Designing a minibinder against RecX

The target is the bacterial regulatory protein RecX.

Target sequence: MGGRSAKGRGSGRGRKEHDPDEERREAKEYALLLLSYRMRSEAETRERLSRRGYAPDLIAATVLDLSRVGLLDDREFSRGWIRNRLATNPAGRRVIRLELGRKGIDAAIIDEALREIENEYDERALAMRVARKKIGQYGGLDRGIVRRRLVALLARRGFEYGVIEEVVRELLEPEQGG

Starting binder sequence: MSDKSFEKIFKEAMEFFIRQMKKLKKKPEKSTDDDDAEEAKFELEENKKNFDRAQKKFKAFKKKQ

In silico complex, binder last:
């Protein structure tokens, strides 16, 4: 029954859904539509194309093309995201790494982005700001309790432990001669 | 050949963003809701930023040639 396979092939060619050039254009235009609203990571773009039903090879080609010309750029995305994140609700490097990792950004790219913006912010200064804002709520509590609560807060916000110790020591240091 | 392929990608992207801008400019005229009109303005501005970003990258690419 060799004739069955030849006729099945001819029948499939007439459908618009199987035109590879049309499908490639559609996937690219959908990716460009997503980008028209905001920058996106490569991982998010892949996920959205997959959810739309495009095949993995087409998704990879689309993302590669847009990445080669810089319209998808996880380094640029990460820097912009970090700046906006810190402006909105300051957090330490540990939390930023976790959140960008959840967005599918390579650890090396995350670390590079954090180094590139290091001169724009100081983790110690951010932690100090967070702690000062909170410490006013601890009036009347024992100094040991306040210390433990500040440490827990800053740890939850992702600050490095050495930074936490410096900030808490400075805030709870008895004022000398004052 | 490879340079012409990249140039085509940039031009198609910029052309798409231009079409998107035309669509977004028509949204405020169809809406009587102030919140919908304000959202359309925000979307238009974001799309324009992406067009400008694509154009800047294209110019930088051509300069490297």
């Amino acid at each position: 029954m060799g004739g069955r396979s030849a006729k099945g092939r001819g029948s499939g060619r007439g459908r618009k859904e199987h035109d590879p050039d049309e499908e490639r254009r559609e996937a690219k235009e959908y990716a460009l539509l997503l980008l028209s609203y905001r920058m996106r990571s490569e991982a998010e773009t892949r996920e959205r194309l997959s959810r739309r039903g495009y095949a993995p090879d087409l998704i990879a080609a689309t993302v590669l093309d847009l990445s080669r010309v810089g319209l998808l750029d996880d380094r640029e995305f990460s820097r912009g995201w970090i700046r906006n994140r810190l402006a909105t609700n300051p957090a330490g490097r540990r939390v930023i790494r976790l959140e960008l990792g959840r967005k599918g950004i390579d650890a090396a790219i995350i670390d590079e982005a954090l180094r590139e913006i290091e001169n724009e912010y100081d983790e110690r200064a951010l932690a100090m700001r967070v702690a000062r804002k909170k410490i006013g709520q601890y009036g009347g509590l024992d100094r040991g309790i306040v210390r433990r609560r500040l440490v827990a807060l800053l740890a939850r916000r992702g600050f490095e432990y050495g930074v936490i110790e410096e900030v808490v020591r400075e805030l709870l240091e008895p004022e000398q001669g004052g | 050949m490879s340079d012409k392929s990249f140039e085509k990608i940039f031009k198609e992207a910029m052309e798409f963003f231009i079409r998107q801008m035309k669509k977004l400019k028509k949204k405020p005229e169809k809406s009587t809701d102030d919140d919908d009109a304000e959202e359309a303005k925000f979307e238009l501005e974001e799309n324009k930023k992406n067009f400008d970003r694509a154009q800047k990258k294209f110019k930088a690419f051509k300069k490297k040639q």

Every structure here, and every gain, loss or lack of change, comes from computation rather than measurement.

What happens when the binder takes Phe16 to Tyr and Glu43 to Phe together? In the starting design, our initial parent, Phe16 in helix 1 rests on target Glu29, Leu32 and Leu33, while Glu43 in helix 2 meets target Tyr37.

Result: Predicted binding is far weaker, and no reliable complex emerges. A hydroxyl beside the leucines or a bulky ring against Tyr37 could be responsible; the pairing cannot tell us which.

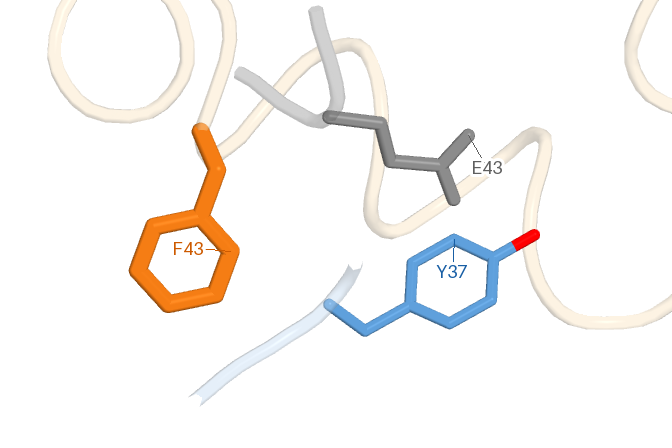
Glu43 to Phe near target Tyr37, overlaid on the parent's pose, with the old side chain gray, the new one orange and target residues blue. Throughout, dashed lines are the polar contacts of just the one model drawn; some don't hold up in repeat predictions, and the text doesn't count them.

What about Phe17 to Gly with Asn50 to Met? Phe17 in helix 1 contacts target Leu32 and Ser36, and Asn50 in helix 2 hydrogen bonds to the backbone of target Leu35.

Result: The pair is computed to be highly unfavorable, leaving the binder's placement uncertain. Glycine gives up the ring's packing and methionine lacks the hydrogen-bonding amide, so either may contribute.

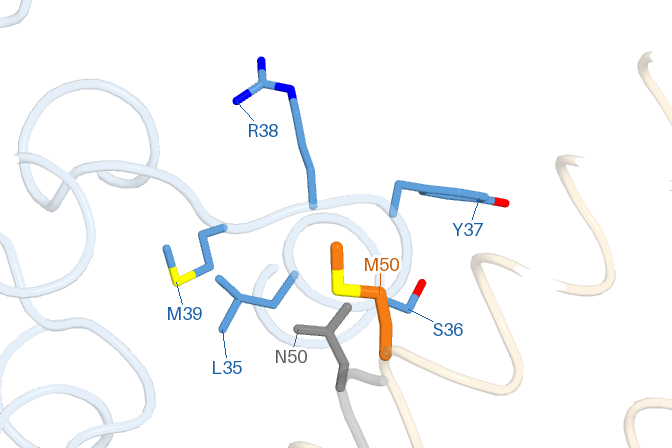
Asn50 to Met, overlaid on the parent's pose, beside target Leu35 through Met39.

Binder Ala13, in helix 1, sits against target Leu32. How does Ala13 to Asp fare?

Result: It scores far below the parent, with no dependable binding mode. The likely cost is burying a charge against a hydrophobic side chain.

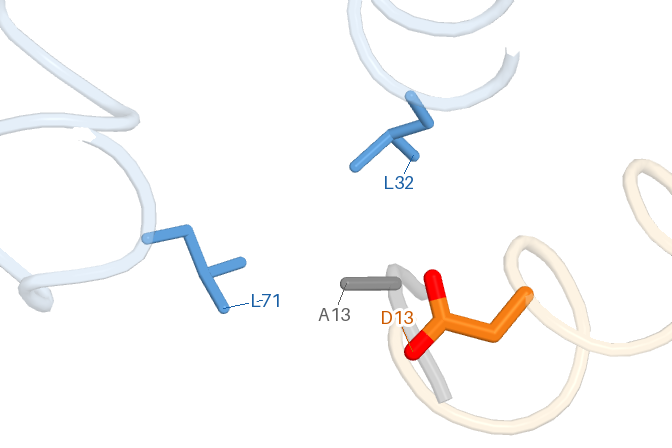
Ala13 to Asp, superimposed on the parent's pose, with target Leu32 and Leu71.

Lys57, in helix 2, touches target Gly70 and forms a salt bridge with target Glu76. What does Lys57 to Ile do?

Result: It is predicted to diminish binding, and its contacts cannot be assigned reliably. Isoleucine cannot pair with Glu76, and its shorter, branched side chain may fit this loop less well.

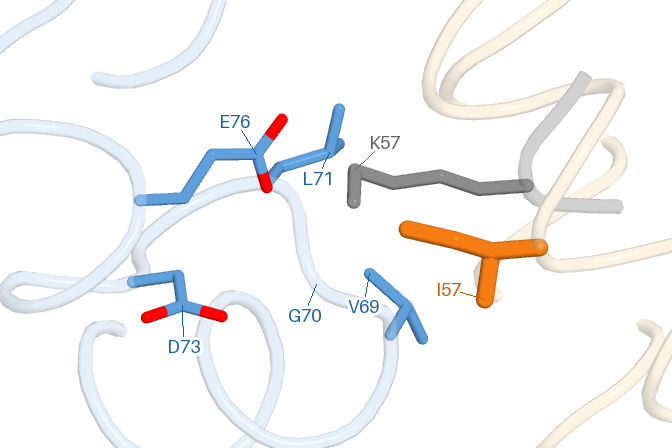
Lys57 to Ile near target Val69, Gly70 and Glu76.

Suppose we combine Glu46 to Leu with Asn50 to Ser? Glu46 in helix 2 only grazes target Ser36 and Tyr37, whereas Asn50 bonds to the target's Leu35 backbone.

Result: This variant is predicted to be strongly deleterious and finds no convincing position. Serine may be too short to keep the backbone bond, though the leucine's effect cannot be separated out.

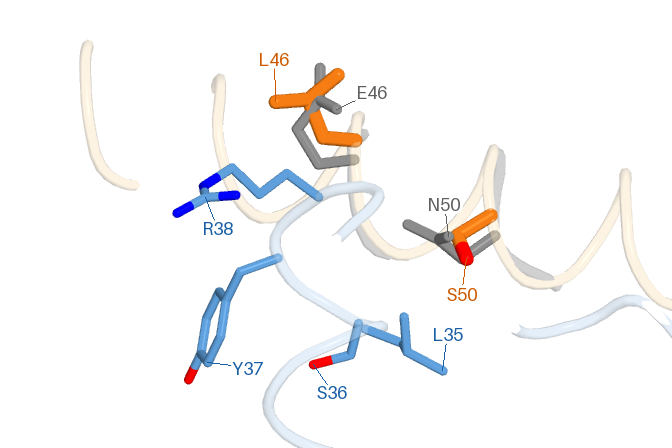
Glu46 to Leu and Asn50 to Ser, overlaid on the parent's pose, with target Leu35 through Arg38.

Ala54, in helix 2, makes only glancing contact with target Leu71. What would you expect from Ala54 to Pro?

Result: Predicted binding is much weaker, with no settled arrangement. So faint a contact hardly explains this; more likely proline, which lacks a backbone amide hydrogen, disrupts the helix.

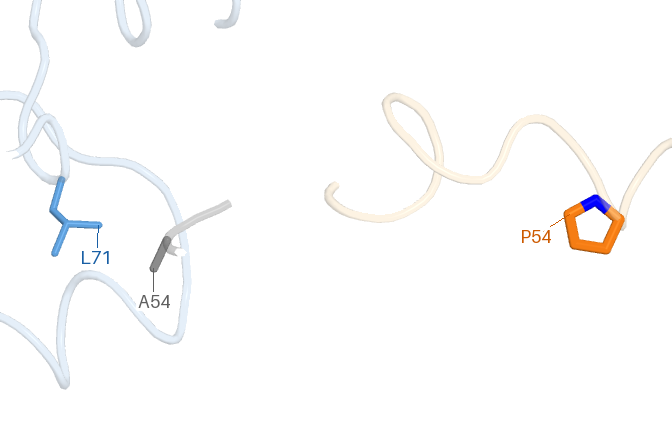
Ala54 to Pro, placed on the parent's pose, beside target Leu71.

How do Phe6 to Glu and Asn50 to Asp behave together? Phe6 in helix 1 lies against target Arg68 and Val69, and Asn50 bonds to the backbone of target Leu35.

Result: The variant scores far below the parent, and its docking is unresolved. Glutamate loses the aromatic surface, and aspartate cannot donate a hydrogen bond to a backbone carbonyl. Either could matter.

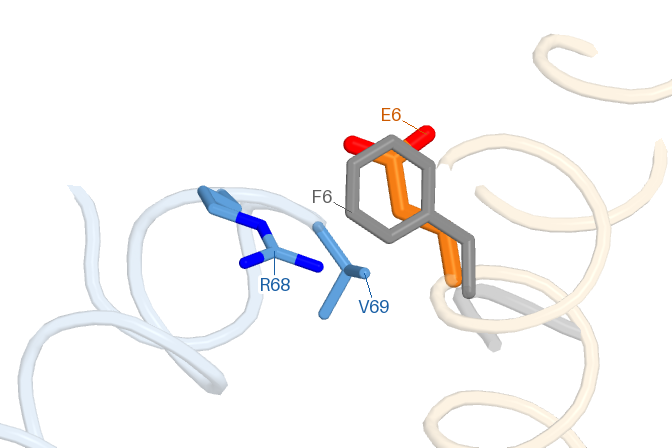
Phe6 to Glu with target Arg68 and Val69.

What follows from Glu46 to Lys plus Lys57 to Thr? Glu46 brushes target Ser36 and Tyr37, while Lys57 contacts target Gly70 and pairs with Glu76.

Result: The combination is computed to be unfavorable, without a trustworthy interface. The drop resembles that from replacing Lys57 alone, so losing that lysine may be enough to explain it.

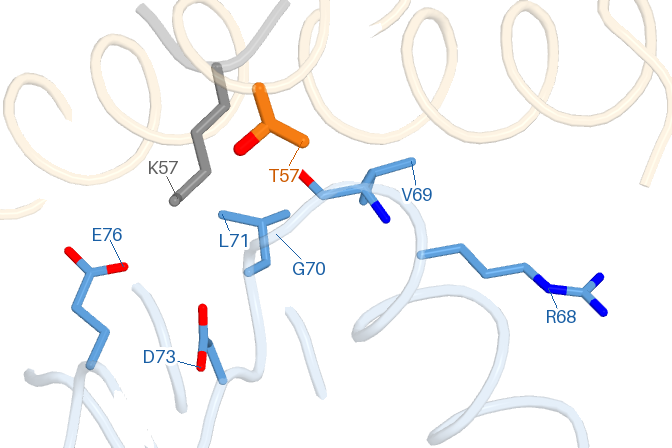
Lys57 to Thr near target Val69, Gly70 and Glu76.

And Ile9 to Gly with Arg53 to Trp? Ile9 in helix 1 touches target Asp65 and Val69. Arg53 in helix 2 hydrogen bonds to the target's Gly70 backbone and forms a salt bridge with Glu76.

Result: Together they are predicted to diminish binding sharply, and no clear complex forms in the model. Lost packing, a more flexible helix and a missing positive charge are all plausible causes.

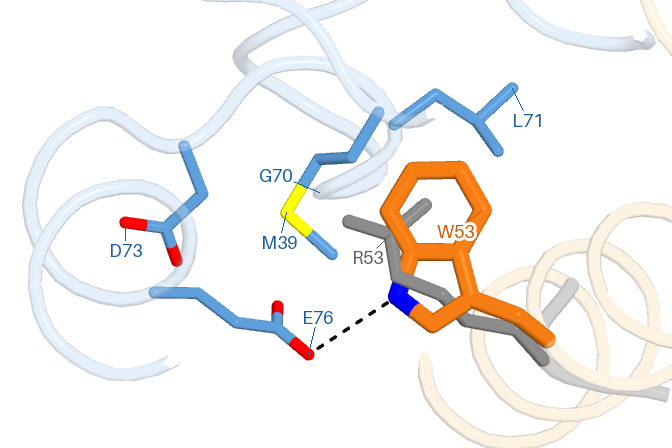
Arg53 to Trp among target Met39, Gly70 and Glu76.

What if the same positions take Ile9 to Leu and Arg53 to Lys? Again, Ile9 meets target Asp65 and Val69, and Arg53 engages target Gly70 and Glu76.

Result: Predicted binding is stronger, and this variant becomes the parent. Leu9 keeps both contacts and adds target Lys28; Lys53 keeps the salt bridge but loses the backbone bond. Elsewhere, binder Phe17 reaches target Leu71, binder Glu46 meets target Arg38, and the side chain of binder Asn47 bonds to the target's Ser36 backbone. Salt bridges from binder Arg19 to target Glu29 and binder Lys57 to target Glu76 disappear. The interface may have settled into a better fit, but neither substitution can be credited alone.

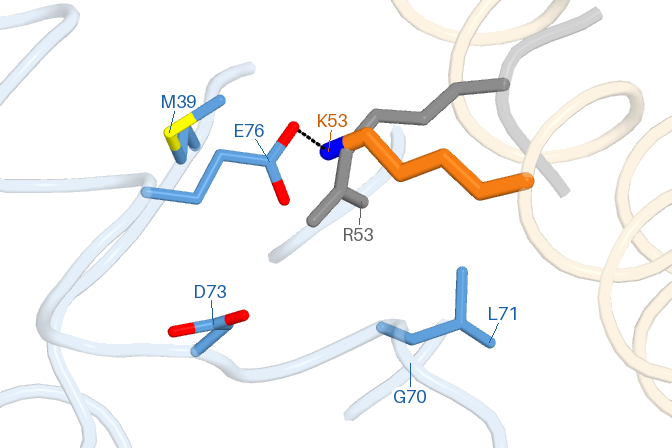
Arg53 to Lys among target Met39, Gly70 and Glu76.

In helix 2, Phe42 skims target Tyr37 and Arg38, while Asn47 nestles against target Ser36 and bonds to its backbone. What comes of Phe42 to Asn with Asn47 to His?

Result: The pair is predicted to be severely deleterious, and the binding geometry is uncertain. Histidine may not reproduce the backbone bond, although the change at position 42 could also contribute.

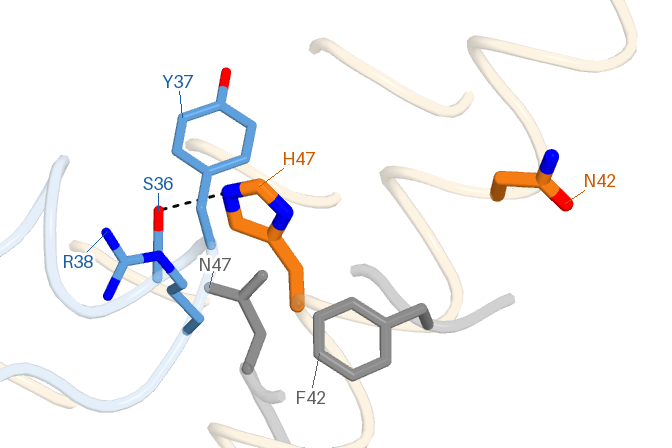
Asn47 to His and Phe42 to Asn with target Ser36, Tyr37 and Arg38.

Binder Lys53 lies against target Glu76 and pairs with its charge. Where does Lys53 to Leu land?

Result: It scores far below the parent and cannot be placed with confidence. Leucine offers hydrocarbon but no charge, which suggests that the salt bridge matters.

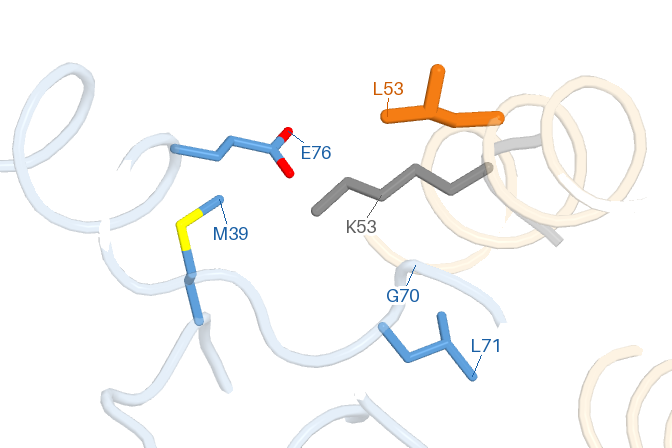
Lys53 to Leu, overlaid on the parent's pose, near target Met39, Gly70 and Glu76.

Binder Asn47 hydrogen bonds to the backbone of target Ser36. What is the effect of Asn47 to Asp?

Result: The substitution is computed to be very unfavorable, with no well-defined complex. The shape is nearly unchanged, so the probable cause is trading a hydrogen-bond donor for a negative charge beside backbone oxygens.

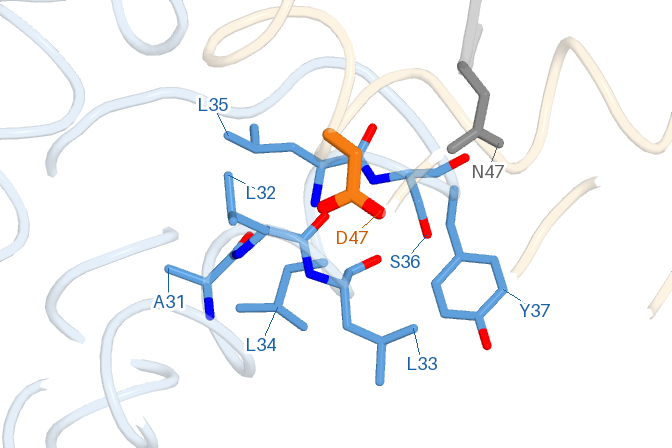
Asn47 to Asp, superimposed on the parent's pose, beside target Ala31 through Tyr37.

In the current parent, Glu46 contacts target Arg38 and hydrogen bonds to the backbone of target Met39. How does Glu46 to Thr compare?

Result: It is predicted to boost binding and is carried forward. Thr46 gives up the Met39 bond and fits against target Ser36 and Arg38. A compact side chain may suit this spot better than a long, flexible one.

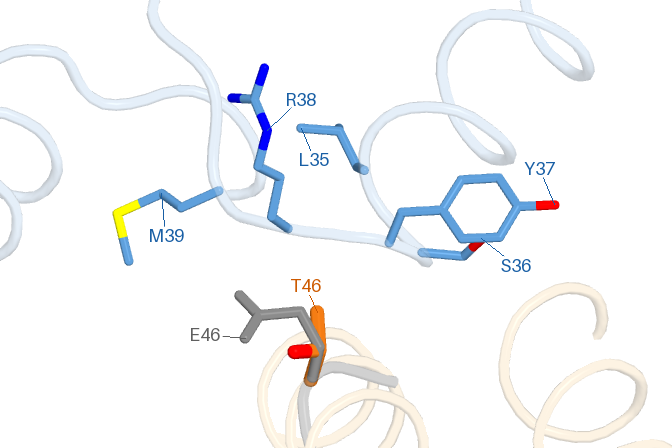
Glu46 to Thr with target Ser36, Arg38 and Met39.

Binder Phe17 now touches target Leu32, Ser36 and Leu71. What does Phe17 to Tyr change?

Result: The variant scores above the parent and replaces it. Tyr17 retains those contacts and adds a hydrogen bond to the Leu32 backbone. The gain probably arises because the hydroxyl finds a partner while the ring stays packed.

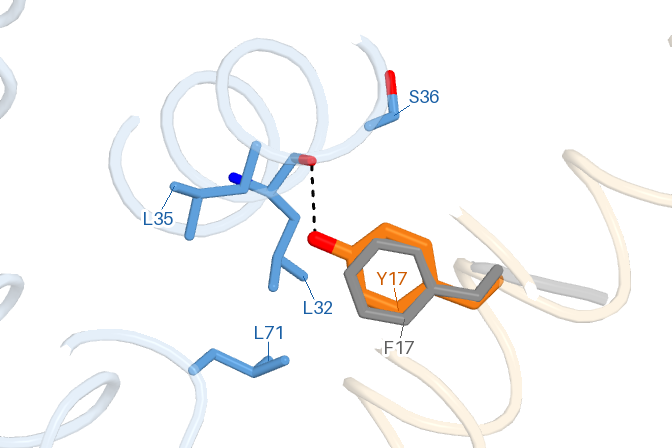
Phe17 to Tyr with target Leu32, Leu35, Ser36 and Leu71.

What about Tyr17 to Phe alongside Glu43 to Gln? Tyr17 bonds to the target's Leu32 backbone and contacts Leu32, Ser36 and Leu71; Glu43 leans on target Tyr37.

Result: Predicted binding is far weaker, with no reliable placement. Removing the hydroxyl presumably undoes the previous gain. The size of the drop hints that Glu43 matters too, though no variant tests it alone.

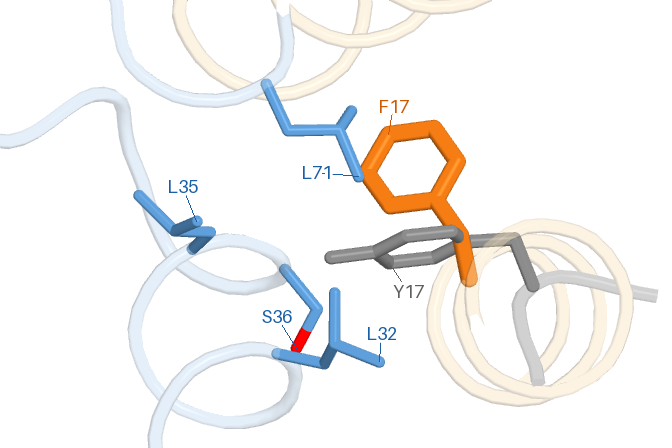
Tyr17 to Phe with target Leu32, Leu35, Ser36 and Leu71.

Binder Lys53 holds a salt bridge to target Glu76. How does Lys53 to Arg turn out?

Result: It is predicted to be neutral, so the parent keeps lysine. Arg53 preserves the bridge and adds contact with target Met39, while the bridge from binder Arg19 to target Glu29, which had returned in the parent, is lost. Either positive side chain appears to serve.

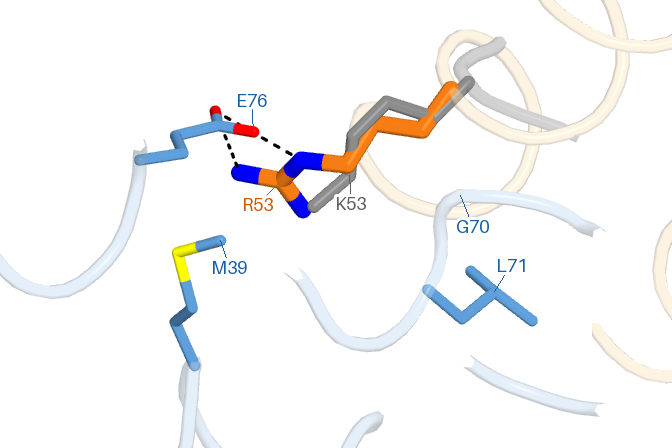
Lys53 to Arg near target Met39 and Glu76.

What do Asp36 to Arg and Ala54 to Val do together? Both lie in the binder's helix 2, where Asp36 has no consistent target contact and Ala54 now just reaches target Val69.

Result: The pair is predicted to be beneficial, and both substitutions are kept. Val54 sits against target Val69 and Leu71, while Arg36 still makes no steady contact. Fuller hydrophobic packing is a plausible reason, but an effect of the charge reversal cannot be excluded.

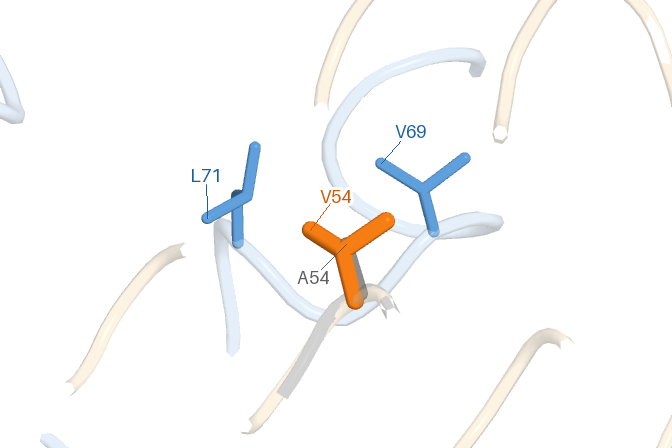
Ala54 to Val with target Val69 and Leu71.

This variant is the best overall, with predicted binding far stronger than at the start. It carries Ile9 to Leu, Phe17 to Tyr, Asp36 to Arg, Glu46 to Thr, Arg53 to Lys and Ala54 to Val.

Final binder sequence: MSDKSFEKLFKEAMEFYIRQMKKLKKKPEKSTDDDRAEEAKFELETNKKNFDKVQKKFKAFKKKQ

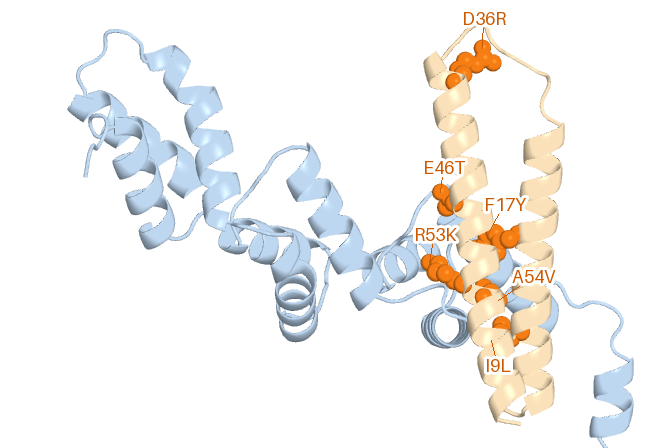
The final complex, with the target pale blue, the binder pale orange and side chains that differ from the start as orange spheres.

So what does RecX want from a binder? The predictions favor hydrophobic cover for target Leu32, Leu33, Val69 and Leu71, supplied by binder Leu9, Phe10, Phe16, Tyr17 and Val54, with Phe6 against target Arg68. They favor hydrogen bonds to the target backbone, from Tyr17 to Leu32, Asn47 to Ser36 and Asn50 to Leu35, although Asn50 is never changed alone. Binder position 46 suits a compact threonine, position 53 a lysine or arginine facing target Glu76, and position 57 its lysine. Binder Glu12 and Arg19 pair with target Lys28 and Glu29 in the model but remain untested.

The predictions disfavor aspartate at binder positions 13 and 47, an uncharged residue at 53 and proline at 54. On the less direct evidence of paired substitutions, they also argue against glycine at 9 or 17 and against replacing Glu43.